The target was the putative RNase MJ1380 from Methanocaldococcus jannaschii.

Target sequence: MSKRDVKAFLYDILESANDVIEFTKDIDYNEFINNKMIRYAVIRALEIIGEASRYINNDFREKFPNVPWKEMVGLRNILIHKYFGIDYILLWKIVKEDVPKIKKEVEIV

Starting minibinder sequence: MEQVFREYHRLFDRFLQDVDDDVNGDIDEDDIESAFALLSFAFKTSVEHAAAERPDGEIAEEDLAEMNRILAKYKRKYNEVMARRRARQ

Predicted structure:
């Protein structure tokens, strides 16, 4: 994995995290569950974060152990409802609470 | 805070039941591990956010102890579910 590849994945993570925050900053839960377009955009952004995180190898992850790499990979899996179905209360909590925390940790990298 | 604990009991139980119900092993083990890690991370974040709504902004000792007890409970259940899954393989 080249340095250029890692930078591209980190950019995708940060850009997608910013998108999630921007798409949901001025709405509440009730507006969120009633806006299918925003939900689909958010779900896709979370999938991008999880997929990009999968490609960051362990050697790089060990340099930044405070970043929740394994948890970020989980964004692809827990929200791809082919396995578990989407819980919209959990989705909303991840969007409002976990994504901002993940962004802060990745920004330091 | 009791509402956060009740909700995550429900979420952990549902997650582990879905994993246990995957008798054919269709779900990749690494995907299960990362999803459990995310759920545990989301639980801790939710406890932190609920504590921040209090005047002092800190997690009370009893709430921290309960959070850790819940994490330990579901880690043990996770290990049991994964052991059963591997025995079926």
């Amino acid at each position: 994995m080249s340095k250029r590849d890692v930078k591209a994945f980190l950019y995708d993570i940060l850009e997608s995290a910013n998108d999630v925050i921007e798409f949901t900053k001025d709405i509440d839960y009730n507006e969120f569950i009633n806006n299918k377009m925003i939900r689909y955009a958010v779900i896709r952004a979370l999938e991008i974060i999880g997929e990009a995180s999968r490609y960051i190898n362990n050697d790089f992850r060990e340099k930044f152990p405070n970043v929740p790499w394994k948890e970020m990979v989980g964004l692809r899996n827990i929200l791809i409802h082919k396995y578990f179905g989407i819980d919209y209360i959990l989705l909303w909590k991840i969007v409002k609470e976990d994504v901002p925390k993940i962004k802060k940790e990745v920004e330091i990298v | 805070m009791e509402q956060v604990f009740r909700e995550y009991h429900r979420l952990f139980d549902r997650f582990l039941q879905d994993v246990d119900d995957d008798v054919n092993g269709d779900i990749d083990e690494d995907d299960i591990e990362s999803a459990f890690a995310l759920l545990s991370f989301a639980f801790k974040t939710s406890v932190e956010h609920a504590a921040a709504e209090r005047p002092d902004g800190e997690i009370a000792e009893e709430d921290l102890a309960e959070m850790n007890r819940i994490l330990a409970k579901y880690k043990r259940k996770y290990n049991e579910v994964m052991a059963r899954r591997r025995a079926r393989q």

All structures and binding effects described here were computed, and none was measured.

The first step applied I27Y+D31Q to the starting design, the initial parent. In the binder's loop, I27 lay against target Y83 and F84, while D31 in helix 2 formed a salt bridge with target R76 and hydrogen-bonded to N77. Variant and parent were predicted to bind about equally, so the parent stayed. Y27 added contact with target H81 and a hydrogen bond to the K82 backbone, perhaps offsetting the polar bonds that Q31 lacked.

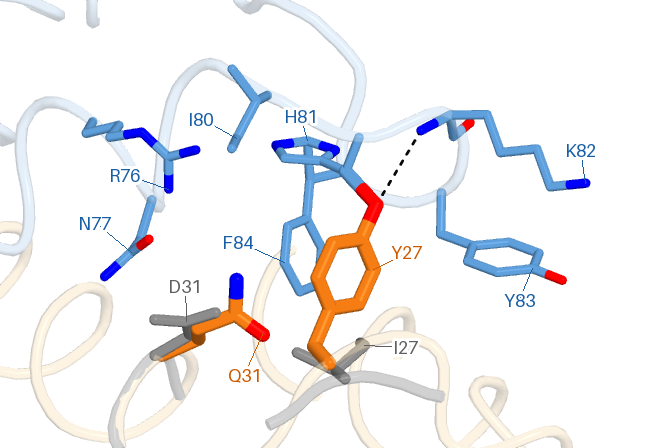
I27Y+D31Q near target R76, N77, H81, Y83 and F84, with old side chains gray, new ones orange and target residues blue. Each close-up shows one of several predicted models, with close polar atoms joined by dashes; a bond that most other predictions lack is treated as absent in the text.

The second step was D18S+D26E. Binder D18 in helix 1 rested on target F84, and loop residue D26 grazed target Y83. The complex was predicted to form less readily, and the pair was dropped. S18 hydrogen-bonded to the target's Y83 backbone and E26 found no lasting partner, while binder S34 lost its hydrogen bond to target N77. Neither mutation could be blamed alone.

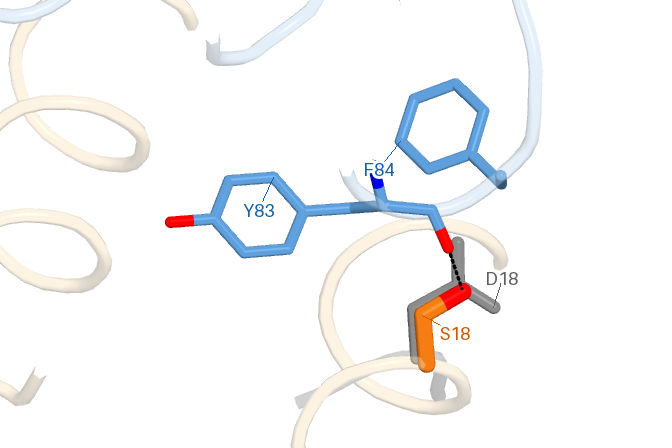
D18S beside target Y83 and F84.

F15W+D31L+L38K altered both helices. Binder F15 touched target F84, D31 bonded to target R76 and N77, and L38 sat among target E71, G74, L75 and I78. The variant was modelled as a far weaker binder and was discarded. It could not be placed reliably on the target. A charge in the largely nonpolar site of L38 was a plausible cause, as was removal of the polar bonds of D31.

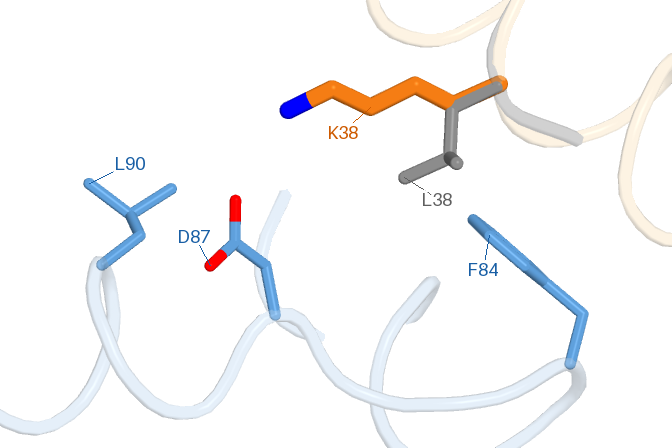
L38K, with the parent superposed, near target F84, D87 and L90.

In I27Y+A37N, the loop isoleucine on target Y83 and F84 changed along with a helix 2 alanine lying against target K70 and E71. Predicted binding was far weaker than the parent's, with no dependable arrangement of the complex. Because I27Y had been tolerated in the first step, suspicion fell on A37N, whose polar amide may have fitted this close contact poorly.

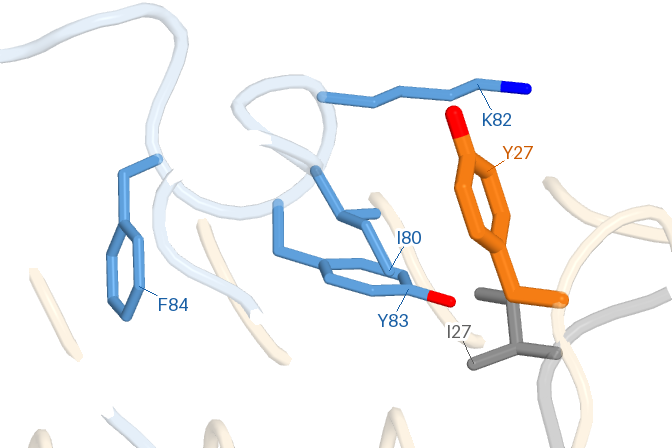
I27Y beside target I80, K82, Y83 and F84.

Next came S34H+F41R in helix 2. Binder S34 touched target K70 and V73 and hydrogen-bonded to N77, and F41 occupied a pocket lined by target P68, E71, D98, K101 and I102. The complex was expected to form far less readily. Its geometry was uncertain, but arginine may have been a poor substitute for the aromatic ring, and histidine may have crowded the serine's site.

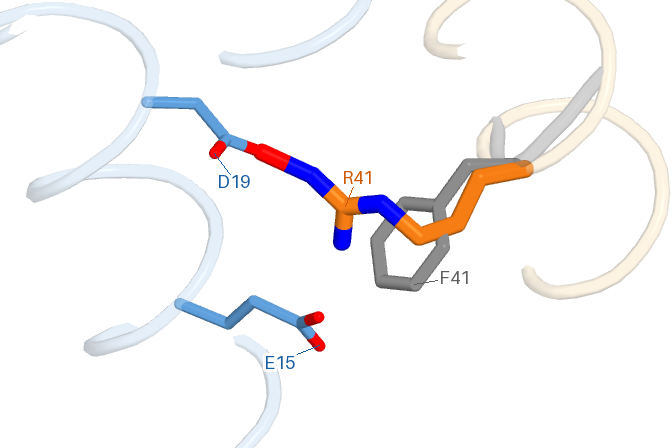
F41R, with the parent superposed, near target E15 and D19.

The sixth step was Y8F+S46H+H49K. Binder Y8 in helix 1 lightly brushed target L90 and K93, while in helix 2, S46 hydrogen-bonded to target E97 and H49 leaned on the same glutamate. The variant was computed to be much the weaker binder. No trustworthy contacts emerged, so disruption of the serine's bond by a bulkier ring remained only a possible explanation.

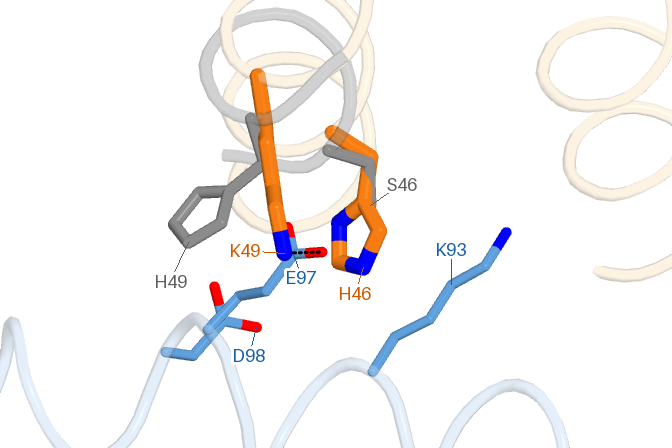
S46H+H49K near target K93, E97 and D98.

S34F+A35M enlarged two neighbours in helix 2. Binder S34 met target K70, V73 and N77, and A35 lay just within reach of target G74, N77, I78 and F84. Against the parent, the variant was predicted to bind far more weakly, and it too was set aside. Its placement was unresolved, but this face of the helix probably approached the target too closely for large side chains.

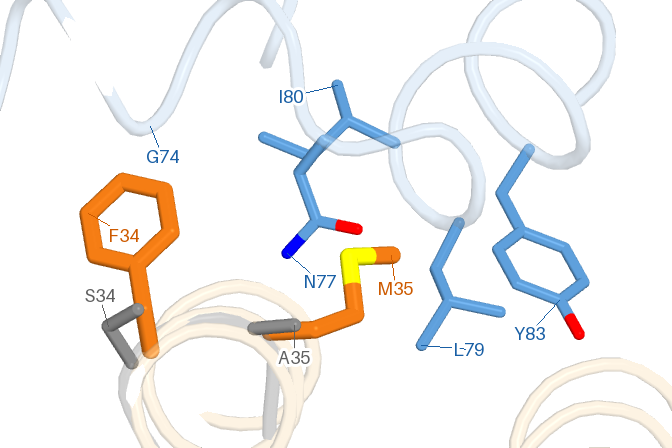
S34F+A35M, with the parent superposed, near target G74, N77, L79, I80 and Y83.

The eighth step combined I27E+T45N. Binder I27 lay on target Y83 and F84, and T45 in helix 2 touched target E97 and D98, hydrogen-bonding to the latter. The complex was predicted to form slightly more readily, and this variant became the parent. E27 made no persistent contact, whereas N45 hydrogen-bonded to both target D98 and K101. An amide can donate and accept such bonds at once, which may have outweighed the lost loop packing.

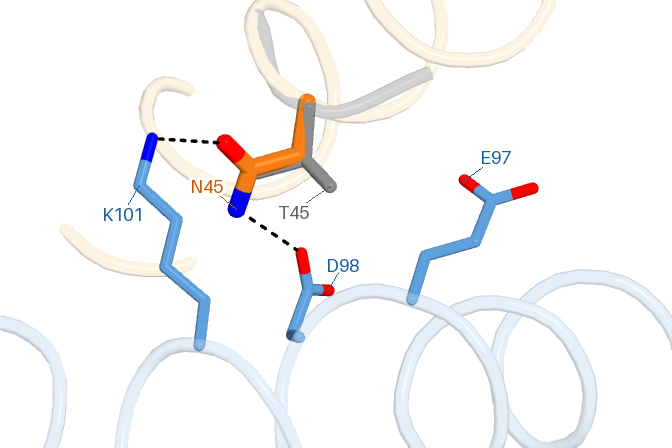
T45N beside target E97, D98 and K101.

Y8F+R14G changed helix 1, where in the new parent Y8 touched target K93 and R14 touched target F84. The variant was modelled as neither stronger nor weaker and was not kept. F8 reached target L90 as well as K93, and G14 only skimmed target Y83. A new salt bridge from binder E7 to target K93 may have helped compensate for the missing arginine.

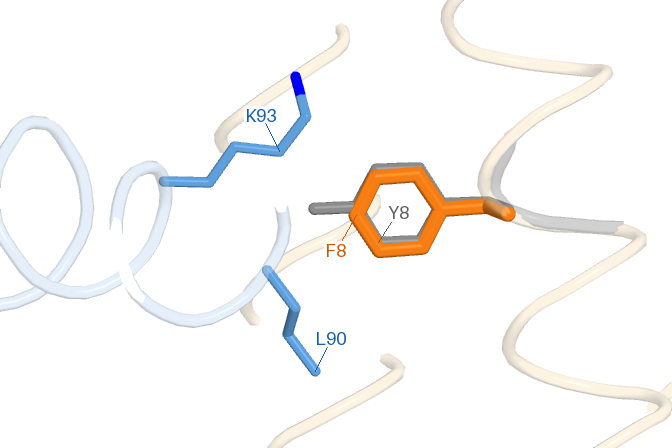
Y8F beside target L90 and K93.

R14M+D18W replaced the same arginine on target F84, together with binder D18, now only marginally in contact with target K82, Y83 and F84. Predicted binding matched that of the parent, which was retained. M14 made only glancing contacts, while W18 spread over target I78, K82 and Y83. The added packing brought no evident benefit, suggesting that this part of helix 1 had little to gain from bulk.

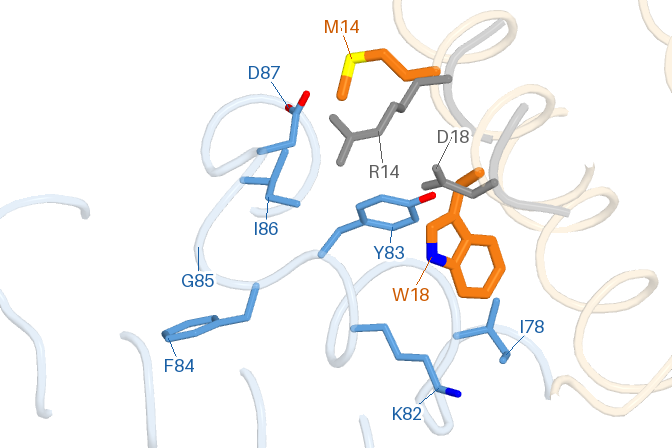
R14M+D18W near target I78, K82, Y83, F84 and D87.

D18I+H49K changed that loosely engaged aspartate and the binder histidine resting on target E97. The complex was expected to form less readily, and the variant was rejected. I18 lay against target K82 and Y83, and K49 still touched target E97. The salt bridge from binder R10 to target D87 disappeared, but others formed, so the contacts did not clearly explain the decline.

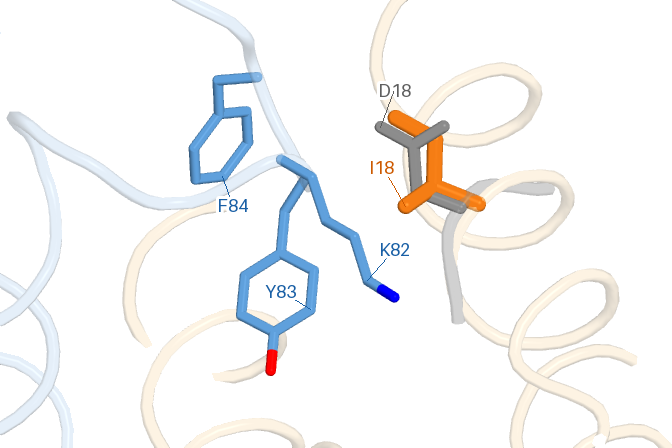
D18I beside target K82, Y83 and F84.

The twelfth step was A35M+N45W. Binder A35 sat against target I78, and N45 hydrogen-bonded to target D98 and K101. The variant was predicted to be by far the weaker binder and had no reliable placement. Tryptophan could not have reproduced the amide's paired bonding, and methionine may again have crowded position 35, although neither was tested alone.

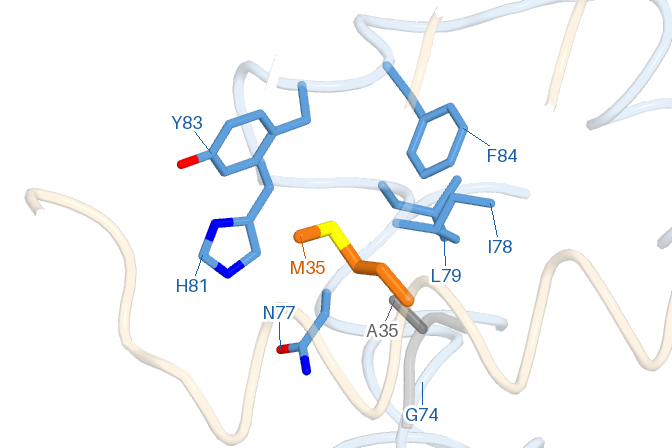
A35M near target G74, N77, I78 and F84.

Y8F+A37I+A42V followed. Binder Y8 touched target K93, A37 touched target K70 and E71, and A42 in helix 2 scarcely reached target L90 and D98. Computed binding was about the same, leaving the parent in place. F8 and I37 kept the same partners, and V42 filled in against target L90, I94 and D98. That gain may have been cancelled when binder E33 lost its salt bridge to target K70. Tolerance of I37 argued against size alone as the difficulty with A37N.

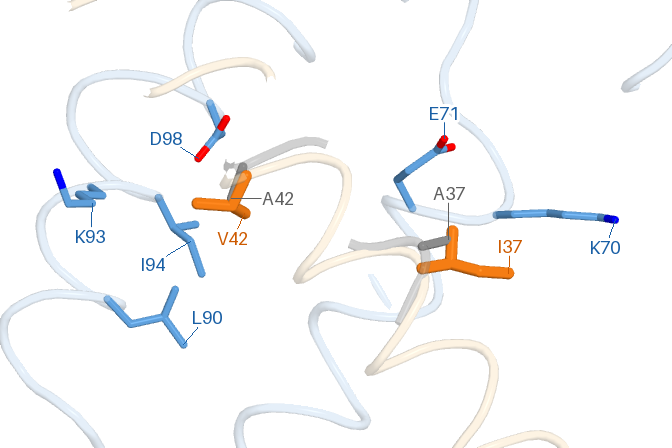
A37I+A42V near target K70, E71, L90, I94 and D98.

In E27I+F41W+A42S, binder E27 had no stable partner, F41 sat among target P68, E71, D98, K101 and I102, and A42 lay at the fringe of target L90 and D98. The complex was predicted to form far more readily, and all three mutations were carried forward. The restored I27 covered target H81, Y83 and F84, W41 placed a larger ring in the same pocket, and S42 hydrogen-bonded to target D98. Binder D31 and S46 also gained hydrogen bonds to target H81 and K93, respectively. Nonpolar packing and polar bonding probably both contributed, in shares that could not be separated.

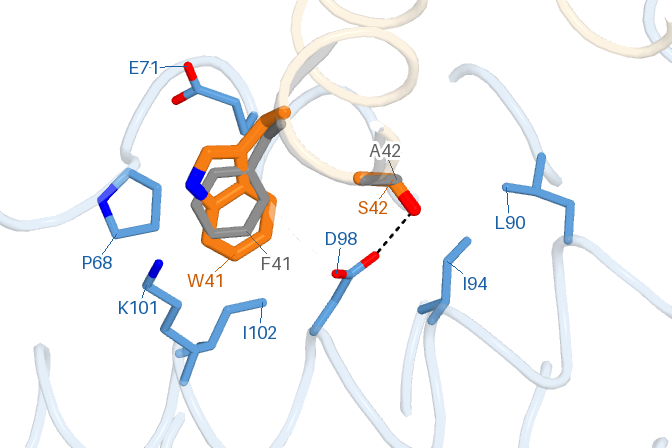
F41W+A42S near target P68, E71, D98, K101 and I102.

R10Q+I27P replaced a helix 1 arginine paired with target D87 and the loop isoleucine on target H81, Y83 and F84. The variant was modelled as an equally good binder and was not adopted. Q10 lost the salt bridge, and P27 touched only target H81. New hydrogen bonds from binder R14 and D18 to the target's F84 backbone, and from binder D22 to target Y83, may have made up the difference.

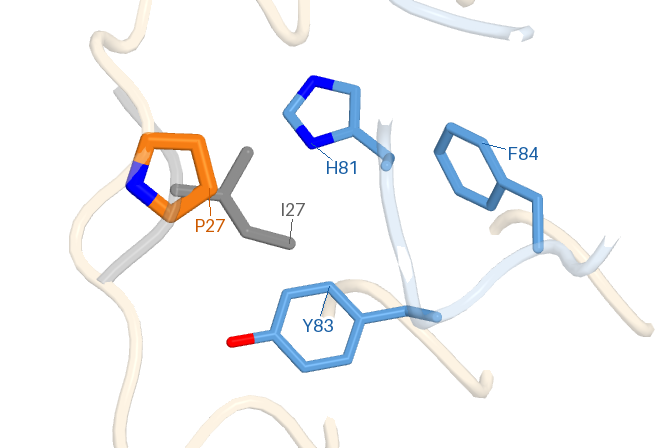
I27P beside target H81, Y83 and F84.

The next step was D18S+D28P. Binder D18 lay against target Y83 and F84, while loop residue D28 had no consistent contact. The variant was predicted to bind slightly more tightly and became the parent. S18 hydrogen-bonded to the target's Y83 backbone and touched F84, and P28 just brushed target H81. Since D18S had accompanied a decline in the second step, the gain may have depended on its new surroundings or on proline stiffening the loop.

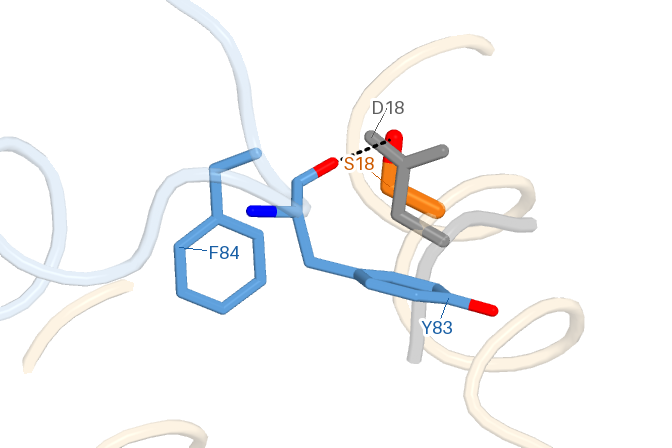
D18S with target Y83 and F84.

L38F+W41F altered the binder leucine among target E71, G74, L75 and I78 and the tryptophan in the adjoining pocket. The complex was expected to form about as readily, and the parent was kept. F38 exchanged target I78 for I94 and D98, while F41 retained all the tryptophan's partners. Either ring apparently suited position 41, although the larger residue at 38 could have masked a loss.

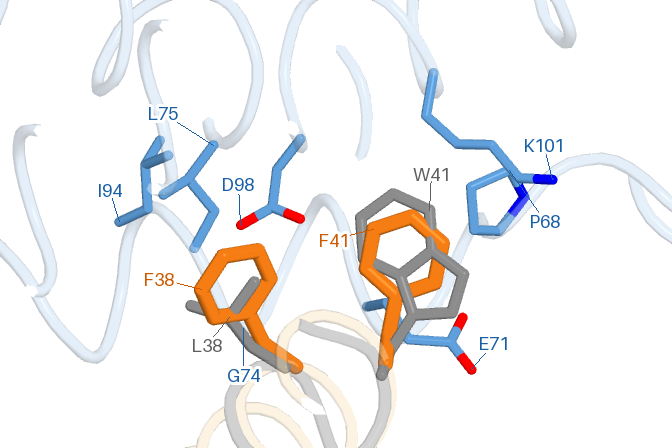
L38F+W41F near target P68, E71, G74, L75, I94, D98 and K101.

The best design overall thus carried D18S+D28P+F41W+A42S+T45N. It was predicted to bind far better than the start, with a confidently modelled interface.

Final sequence: MEQVFREYHRLFDRFLQSVDDDVNGDIPEDDIESAFALLSWSFKNSVEHAAAERPDGEIAEEDLAEMNRILAKYKRKYNEVMARRRARQ

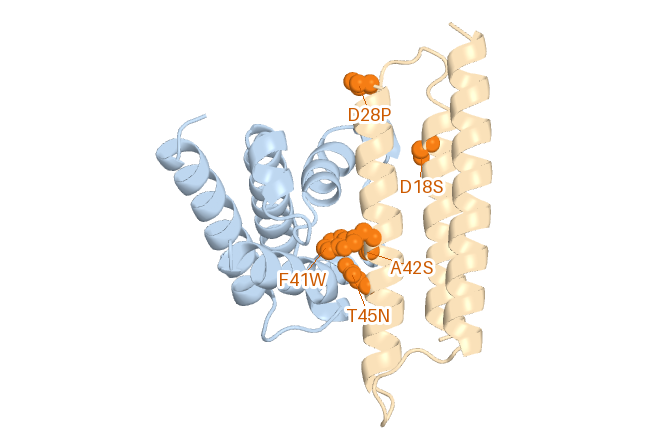
The final complex, with the target pale blue, the binder pale orange and side chains differing from the start as orange spheres.

Taken together, the predictions favored a binder anchored by helix 2, with a sizeable nonpolar residue at 38 against target G74 and L75 and an aromatic ring at 41 between target P68, K101 and I102. Beside these anchors they favored compact polar side chains: S42 and N45 for target D98, with N45 also reaching K101, and S46 for target K93 and E97. Earlier in the helix, D31 and S34 hydrogen-bonded to target N77, and A35 fitted against target I78. Salt bridges joined binder E7, E33 and E48 to target lysines, and binder R10 and R14 to target D87.

Around target F84, the preferred design offered nonpolar F15, V19 and I27, although positions 8, 10, 14 and 27 accepted varied replacements and the effect at 18 depended on context. The predictions disfavored combinations that put a positive charge at 38 or 41, bulky residues at 34, 35, 45 or 46, or asparagine at 37. Because every mutation was made alongside others, each of these preferences remained an inference.